# Mutational analysis of a minibinder against a wheat glutathione S-transferase

The target is the GST C-terminal domain of glutathione S-transferase 2 from Triticum aestivum.

Target sequence: GIEELAMVDVWTEVEAQQYYPAISPVVFECIIIPFIIPGGGAAPNQTVVDESLERLRGVLGIYEARLEKSRYLAGDSISFADLNHIPFTFYFMTTPYAKVFDEYPKVKAWWEMLMARPAVQRVCKHMPTEF

Starting binder sequence: DEDARELLEEFFRAFRRPFRGVISASDLIRRFIELSHIFSKSLSSKAARKAFKFWLKFSAPQIRLLLAFDDDDDSDDLEEQLERFVERRLEELR

In silico complex, binder last:
Amino acid sequence: GIEELAMVDVWTEVEAQQYYPAISPVVFECIIIPFIIPGGGAAPNQTVVDESLERLRGVLGIYEARLEKSRYLAGDSISFADLNHIPFTFYFMTTPYAKVFDEYPKVKAWWEMLMARPAVQRVCKHMPTEF
Amino acid sequence: DEDARELLEEFFRAFRRPFRGVISASDLIRRFIELSHIFSKSLSSKAARKAFKFWLKFSAPQIRLLLAFDDDDDSDDLEEQLERFVERRLEELR
């Protein structure tokens, strides 16, 4: 209904304005930048990583509270509001900082539920994991 | 290289803009193709080409996720078009 569409819009914007800016610098520093400059690059900028992780914890706390009340971010059914988290979260889980999600049991369960879906698994097989 | 880092950040910023207000998978594929054409004009260095290759490989799965949840019976055709487009662009970057 209209309420579900509005919630999809809300949580899509939360991903764009809060989640992505908090998680992406960790993925850039740990995964993407080393791919561009292999072997000769500096270690990840730890100040950027630490600041981004602190921001991410704040965002995950908000997500934890939401997922205590809702099966998926926008309601009882999976929607684009969940799916748009997958690409950067997939790479974040390959960094040494993946254990941050252990602090947020509902968020971690939500991620595992997304990754258990066969359609998601098929798509993730095409994401590069060796750089 | 700072130039490749800046270019990659611009690629992701520009690509994420089309996901706002996504209307259909075909519209998203069209916008992806348009952005790929624009970005290909900026590939003056080896690092820039690597950043663009990563962007292609990273971005196409997001579109495939949308196609996987679309009930449109054209979904298989759209997915094949996307795969062929990405393969062709990657071959051009060899």
């Amino acid at each position: 209904g209209i309420e579900e569409l509005a919630m999809v819009d809300v949580w899509t914007e939360v991903e764009a304005q809060q989640y992505y800016p908090a998680i992406s610098p960790v993925v850039f520093e740990c995964i993407i930048i080393p791919f561009i400059i292999p072997g000769g690059g500096a270690a990840p900028n730890q100040t950027v990583v630490d600041e981004s992780l602190e921001r991410l914890r704040g965002v995950l706390g908000i997500y934890e509270a939401r997922l205590e009340k809702s099966r998926y971010l926008a309601g009882d059914s999976i929607s684009f509001a969940d799916l748009n988290h997958i690409p950067f979260t997939f790479y974040f889980m390959t960094t040494p900082y993946a254990k941050v999600f252990d602090e947020y049991p509902k968020v971690k369960a939500w991620w595992e539920m997304l990754m258990a879906r066969p359609a998601v698994q098929r798509v993730c097989k095409h994401m590069p994991t060796e750089f | 290289d700072e130039d490749a880092r800046e270019l990659l950040e611009e690629f992701f910023r520009a690509f994420r803009r089309p996901f706002r207000g996504v209307i259909s998978a075909s519209d998203l594929i069209r916008r992806f193709i348009e952005l790929s054409h624009i970005f290909s004009k900026s590939l003056s260095s080896k690092a820039a080409r690597k950043a663009f290759k990563f962007w292609l490989k990273f971005s196409a799965p997001q579109i495939r996720l949308l196609l996987a949840f679309d009930d449109d019976d054209d979904s298989d055709d759209l997915e094949e078009q996307l795969e062929r487009f990405v393969e062709r662009r990657l071959e051009e970057l060899r």

Every structure and binding outcome described here is a computational prediction, not a measurement.

## Step 1. R5→K and K50→L

Relative to the starting binder, the first parent sequence, R5→K with K50→L makes the predicted interaction weaker. Binder R5, on helix 1, forms a salt bridge with target E29 and rests against I33, while binder K50, on helix 3, hydrogen-bonds to the backbone of target F35. Lysine preserves the charge at position 5, but a leucine side chain cannot donate a hydrogen bond. The variant has no reliable pose in which to check either effect and is dropped.

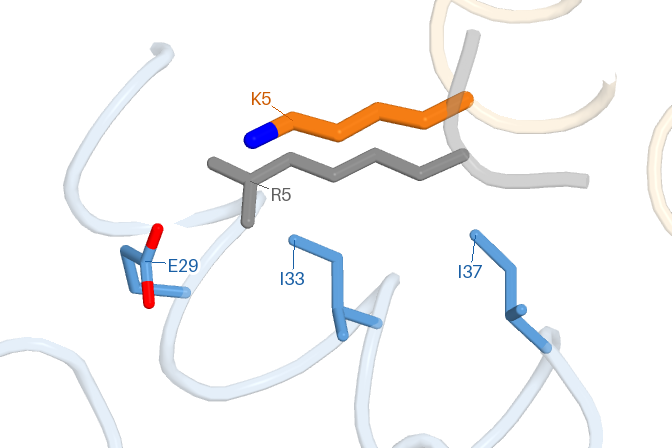
R5→K beside target E29, I33 and I37, with the old side chain gray, the new one orange and target residues blue. Only one of the repeated predictions is pictured each time, with dashes for its possible hydrogen bonds; the text goes by what most predictions agree on, which may be fewer bonds.

## Step 2. R5→L and L8→I

In comparison to the parent sequence, the binder carrying R5→L and L8→I shows a loss of predicted affinity. Leucine cannot form the salt bridge to target E29, and isoleucine reshapes the helix 1 side chain that lies against target I32 and I36. Either change could be responsible, since the variant's placement is uncertain. Neither is kept.

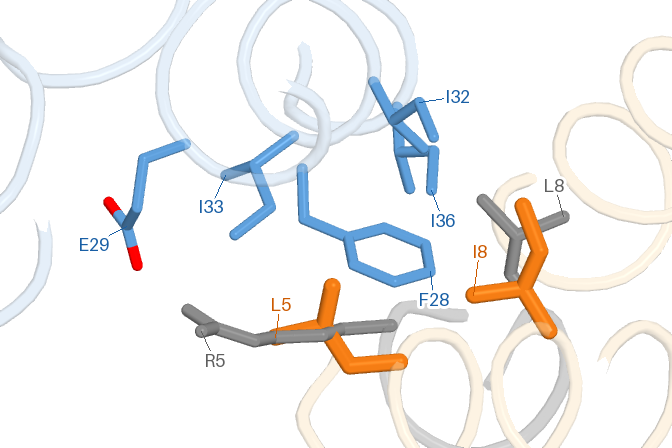
R5→L and L8→I near target F28, E29, I32, I33 and I36.

## Step 3. F12→Y and K50→L

The modelled binding of the F12→Y, K50→L variant falls short of the parent sequence. Binder F12, on helix 1, sits against target F28 and F88, where an added hydroxyl may be costly to bury. Position 50 again loses its hydrogen-bond donor. No dependable complex emerges to separate these explanations, and the parent stays.

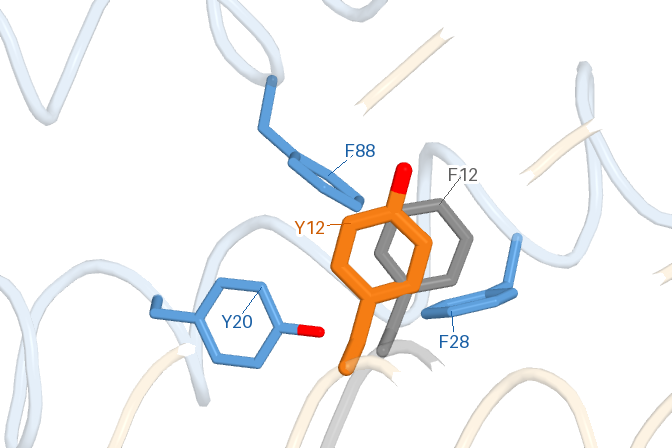
F12→Y among target Y20, F28 and F88.

## Step 4. A47→L and L65→K

Assessed with A47→L and L65→K, the binder is predicted to underperform the parent sequence. Both sites lie on helix 3. Binder A47 only grazes target I36, whereas binder L65 nestles against target I86, V120 and V123. A charge on this nonpolar patch is a plausible penalty, although the new contacts are unresolved and bulk at position 47 may also matter. The pair is discarded.

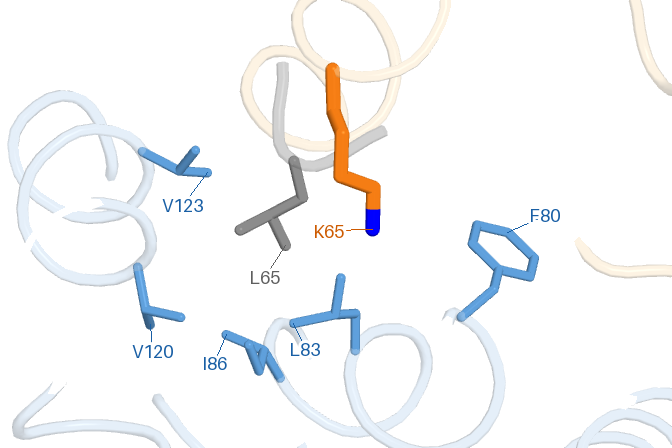
L65→K near target F80, L83, I86, V120 and V123.

## Step 5. R5→K and F12→Y

As for R5→K with F12→Y, the binder ends up binding worse in the prediction. Both mutations look conservative, yet the variant cannot be placed with confidence. Lysine might engage target E29 differently, or the tyrosine hydroxyl might disturb packing against target F28 and F88. The parent is retained.

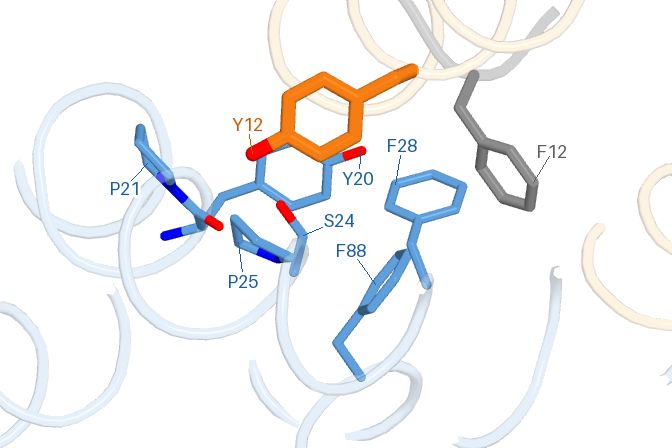
F12→Y, with the variant laid onto the earlier design's pose, near target Y20, S24, F28 and F88.

## Step 6. A47→G and L65→Q

For A47→G with L65→Q, the prediction is reduced binding. Glutamine is neutral but polar, so it probably suits target I86, V120 and V123 less well than leucine, and glycine may loosen binder helix 3. With no trustworthy pose, both remain inferences. Neither mutation goes forward.

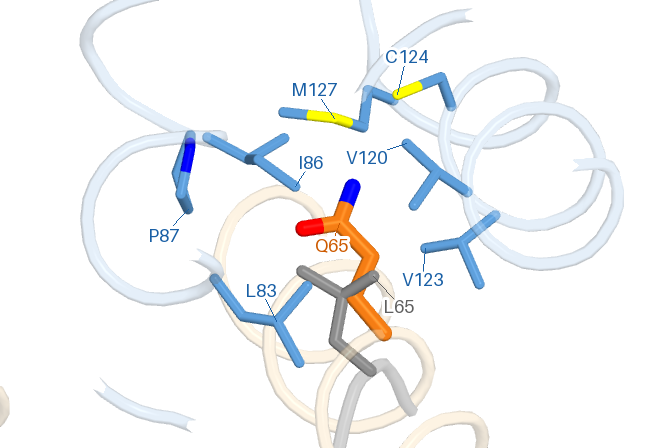
L65→Q near target I86, P87, V120 and V123.

## Step 7. F12→L and L65→E

Relative to the parent sequence, F12→L with L65→E weakens the computed interaction. Position 12 loses the ring that meets target F28 and F88, and position 65 presents a carboxylate to a hydrophobic patch. The new arrangement is undetermined and the variant is set aside. Positive, neutral polar and negative residues at binder position 65 have now all accompanied losses, suggesting that the site favors hydrocarbon.

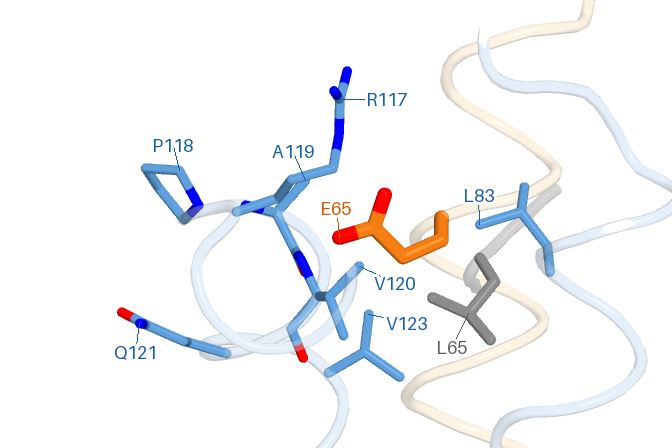
L65→E, with the variant laid onto the earlier design's pose, near target L83, R117, V120 and V123.

## Step 8. D1→S and F54→R

Compared with the parent sequence, the binder carrying D1→S and F54→R loses predicted affinity. Binder D1, in the terminal loop, merely brushes target I37, while binder F54, on helix 3, lies against target I32, F35 and F131. Putting arginine among these nonpolar residues seems the likelier cause, but no settled pose confirms it. The parent stands.

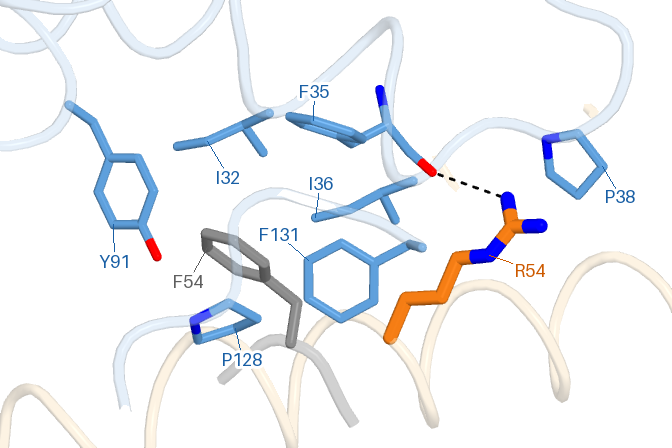
F54→R near target I32, F35, I36, Y91 and F131.

## Step 9. R16→Y and F58→Y

The R16→Y, F58→Y variant underperforms the parent sequence in modelled binding. Binder R16, on helix 1, pairs with target E15 and leans on Y20, and tyrosine cannot supply its charge. Binder F58, on helix 3, fits among target P87, F88, Y91 and M127, which may leave little room for a hydroxyl. Neither tyrosine can be positioned reliably, and both are dropped.

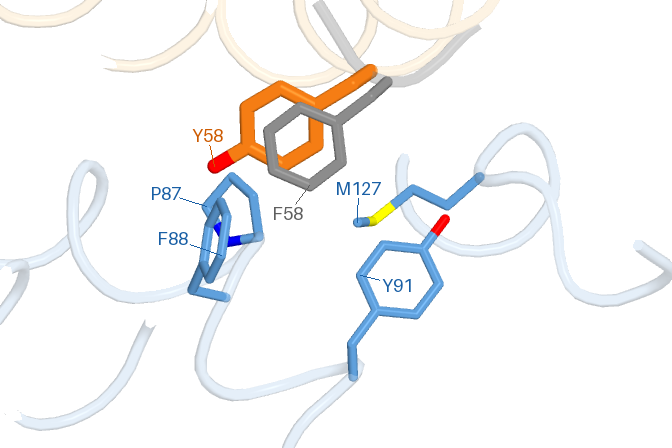
F58→Y among target P87, F88, Y91 and M127.

## Step 10. K50→M and F54→Y

Assessed with K50→M and F54→Y, the binder is expected to bind less well than the parent sequence. Methionine resembles lysine in length but lacks the amine for a bond to the backbone of target F35. Tyrosine keeps the ring at position 54 but brings polarity toward target I32, F35 and F131. Either could contribute, as the bound geometry is unclear. The parent is unchanged.

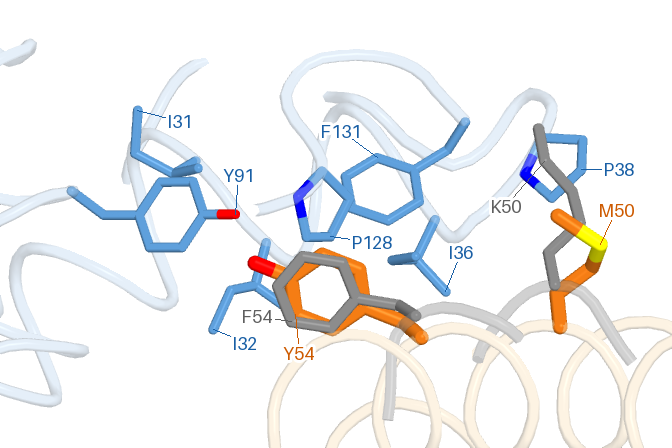
K50→M and F54→Y near target I32, I36, Y91, P128 and F131.

## Step 11. R5→K and F69→L

With R5→K and F69→L, the binder is predicted to bind about as well as before. Binder K5 keeps both the salt bridge to target E29 and the contact with I33. On helix 3, binder F69 meets target I78, L83 and R117, whereas leucine meets target S79 and L83. Binder L65 also gains contact with target P87.

Lysine thus appears adequate at position 5, which points toward K50→L and F12→Y as the liabilities in steps 1 and 5. Without a gain, the pair is not adopted.

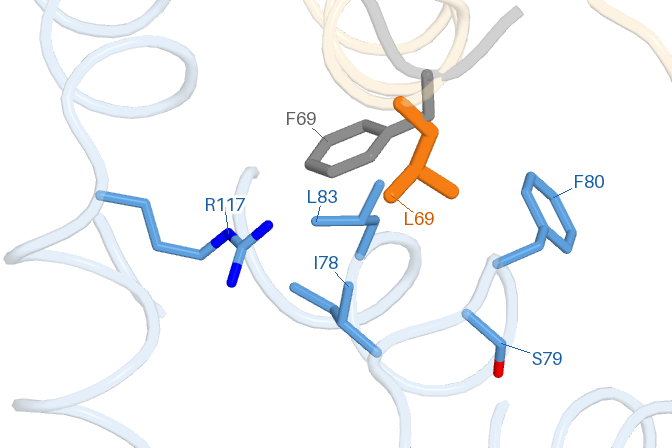
F69→L near target I78, S79, F80, L83 and R117.

## Step 12. R16→W and F69→D

The prediction for R16→W with F69→D is that binding weakens. Tryptophan forfeits the salt bridge to target E15. Aspartate might in principle pair with target R117, but unlike leucine it offers little nonpolar surface to target L83. The variant takes up no well-defined position, so the cause stays open, and it is rejected.

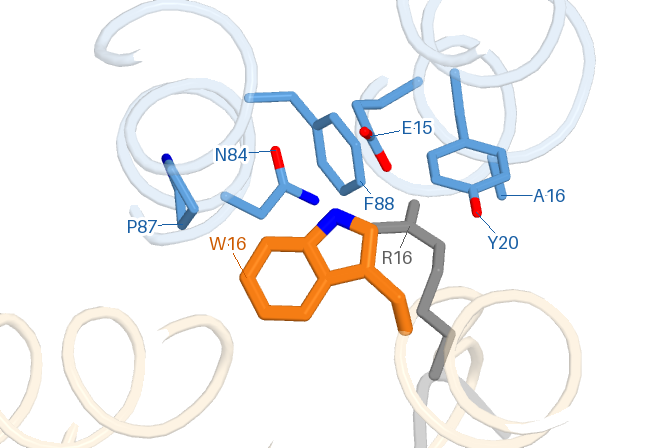
R16→W near target E15, A16, Y20, N84 and F88.

## Step 13. L28→A and P61→V

Relative to the parent sequence, L28→A with P61→V makes the predicted interaction far stronger. Binder P61, within helix 3, contacts target M127, and valine keeps that contact while reaching target H126. Nearby, binder L65 exchanges target V120 for P87. Binder position 28, on helix 2, has no persistent target contact before or after.

Replacing proline restores a backbone hydrogen-bond donor, which may steady the helix against the target. Alanine could also alter the binder's internal packing, so the gain belongs to the pair. This variant becomes the parent sequence.

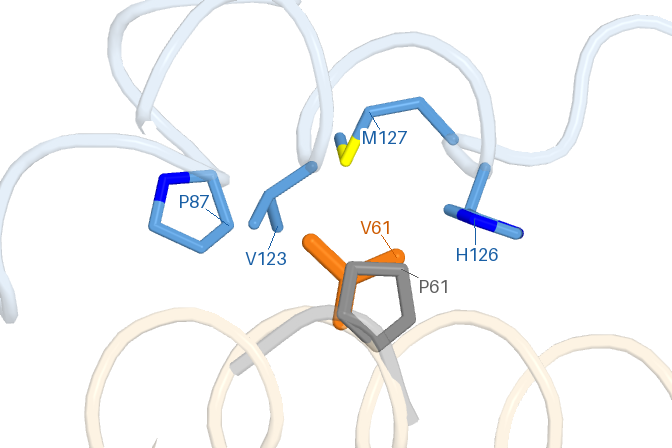
P61→V near target P87, V123, H126 and M127.

## Step 14. A51→M and L65→Y

In comparison to the new parent sequence, the binder carrying A51→M and L65→Y shows a large loss of predicted affinity. Binder L65 now sits against target I86, P87 and V123, where tyrosine may be too bulky or too polar. Binder A51, on helix 3, only skims target I36, and methionine could crowd it. No credible pose distinguishes these possibilities, and both mutations are discarded.

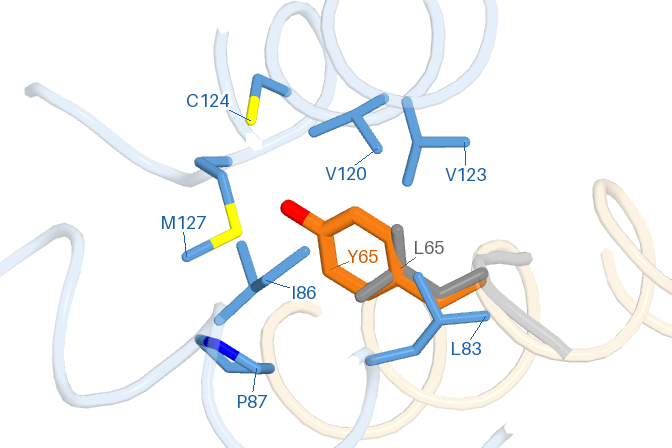
L65→Y near target I86, P87, V120, V123 and M127.

## Step 15. R20→V and A51→E

The computed binding of the R20→V, A51→E variant falls below that of the parent sequence. In the parent, binder R20 on helix 1 forms a salt bridge with target E13, whereas valine scarcely reaches target T12. Position 51 trades a glancing contact with target I36 for one with I37. The lost ion pair may explain the result, as may a new charge beside nonpolar residues. The parent is kept.

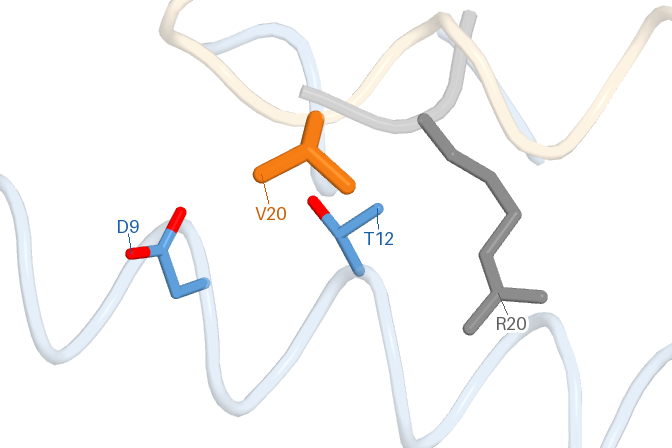
R20→V, with the old binder laid onto the new pose, near target D9 and T12.

## Step 16. R20→H and F58→W

Assessed with R20→H and F58→W, the binder underperforms the parent sequence in the prediction. Binder H20 rests on target T12 but gives up the salt bridge to E13. Binder W58 retains target P87, F88 and M127 but loses Y91, suggesting that the larger ring fits differently. Either loss could matter, and neither mutation is retained.

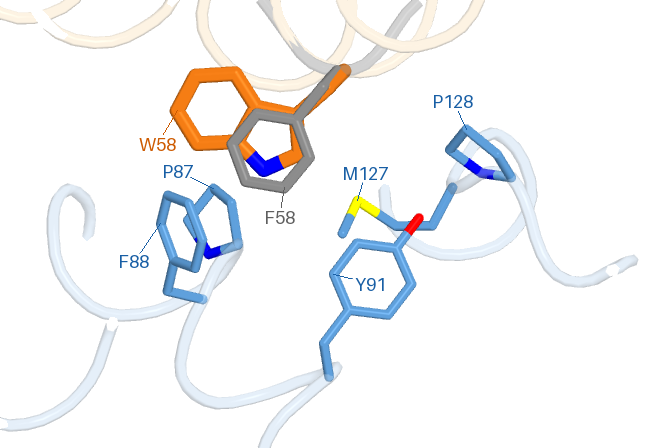
F58→W among target P87, F88, Y91, M127 and P128.

## Step 17. F12→I and Q81→R

As for F12→I with Q81→R, the binder ends up with better predicted binding. Binder I12 keeps the contact with target F88 and meets Y20 in place of F28. Binder position 81, on helix 4, makes no lasting target contact as either residue.

A ring is evidently dispensable at position 12, which hints that L65→E is the larger problem in step 7. Isoleucine may fit this aromatic surface better, but arginine could act through helix stability or overall charge, so neither earns sole credit. Both enter the parent sequence.

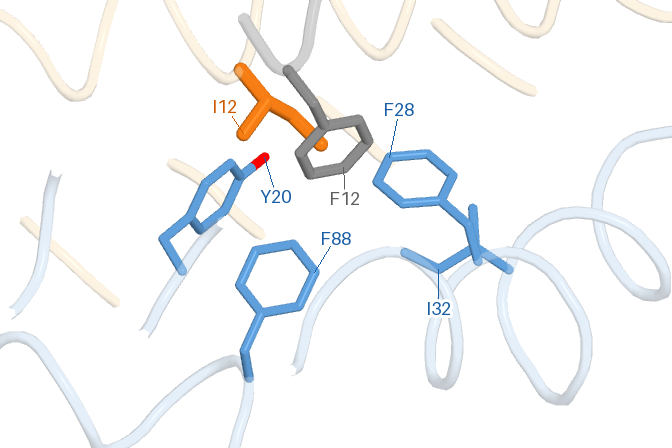
F12→I near target Y20, F28, I32 and F88.

## Step 18. R16→L and K57→L

For R16→L with K57→L, the predicted effect is reduced binding. Binder L16 touches target F88 but abandons the salt bridge with E15 and the packing against Y20. On helix 3, binder L57 contacts target P128 just as lysine does. The change at position 16 is therefore the more apparent explanation, consistent with steps 9 and 12, though it is not isolated. The parent is retained.

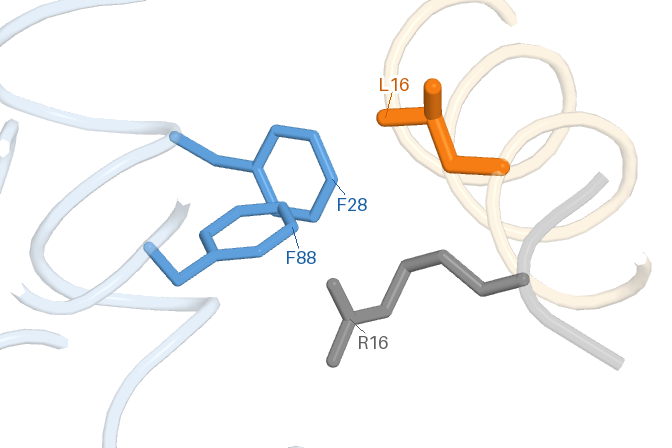
R16→L, with the old binder laid onto the new pose, near target F28 and F88.

## The resulting design and what the target favors

The best design is that of step 17. It carries F12→I, L28→A, P61→V and Q81→R, has a confidently modelled interface and is predicted to bind far better than the starting binder.

Final binder sequence: DEDARELLEEFIRAFRRPFRGVISASDAIRRFIELSHIFSKSLSSKAARKAFKFWLKFSAVQIRLLLAFDDDDDSDDLEERLERFVERRLEELR

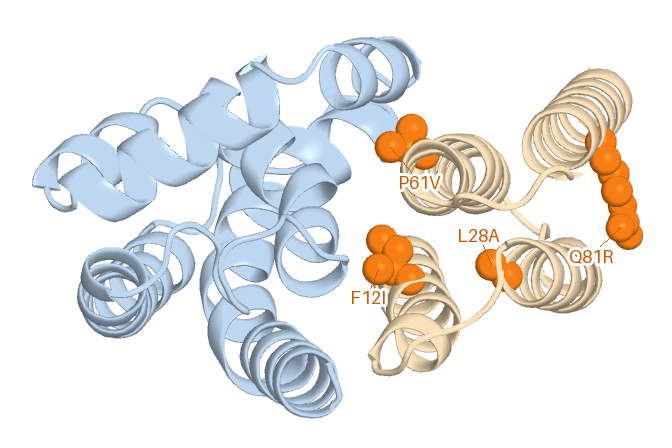
The whole final complex, with the target pale blue, the binder pale orange and side chains that differ from the start as orange spheres.

The predictions favor a largely hydrophobic face on binder helix 3. Binder F54 lies against target I32, I36, Y91, P128 and F131, and binder F58 against target P87, F88, Y91 and M127. Binder V61 meets target H126 and M127, while binder L65 covers target I86, P87 and V123. Binder F69 extends this face toward target I78 and L83, where leucine also appears acceptable.

On helix 1, the favored arrangement is nonpolar packing flanked by positive charge. Binder L8 meets target F28 and binder I12 meets target Y20 and F88, while binder R5 and R16 pair with target E29 and E15, respectively. Lysine seems to serve at position 5. Binder R20 and K50 also appear worth keeping, although in the final complex the former is not among the main contacts and the latter packs against target I36.

Because every step changes two residues, these preferences are inferences. The predictions argue against removing the binder's positive charges at 5, 16, 20 and 50, against polar or charged residues at 54, 65 and 69, and against tyrosine at 12 or a larger ring at 58. They favor plain phenylalanine at 54 and 58, leucine at 65, valine in place of proline at 61 alongside alanine at 28, and isoleucine at 12 alongside arginine at 81.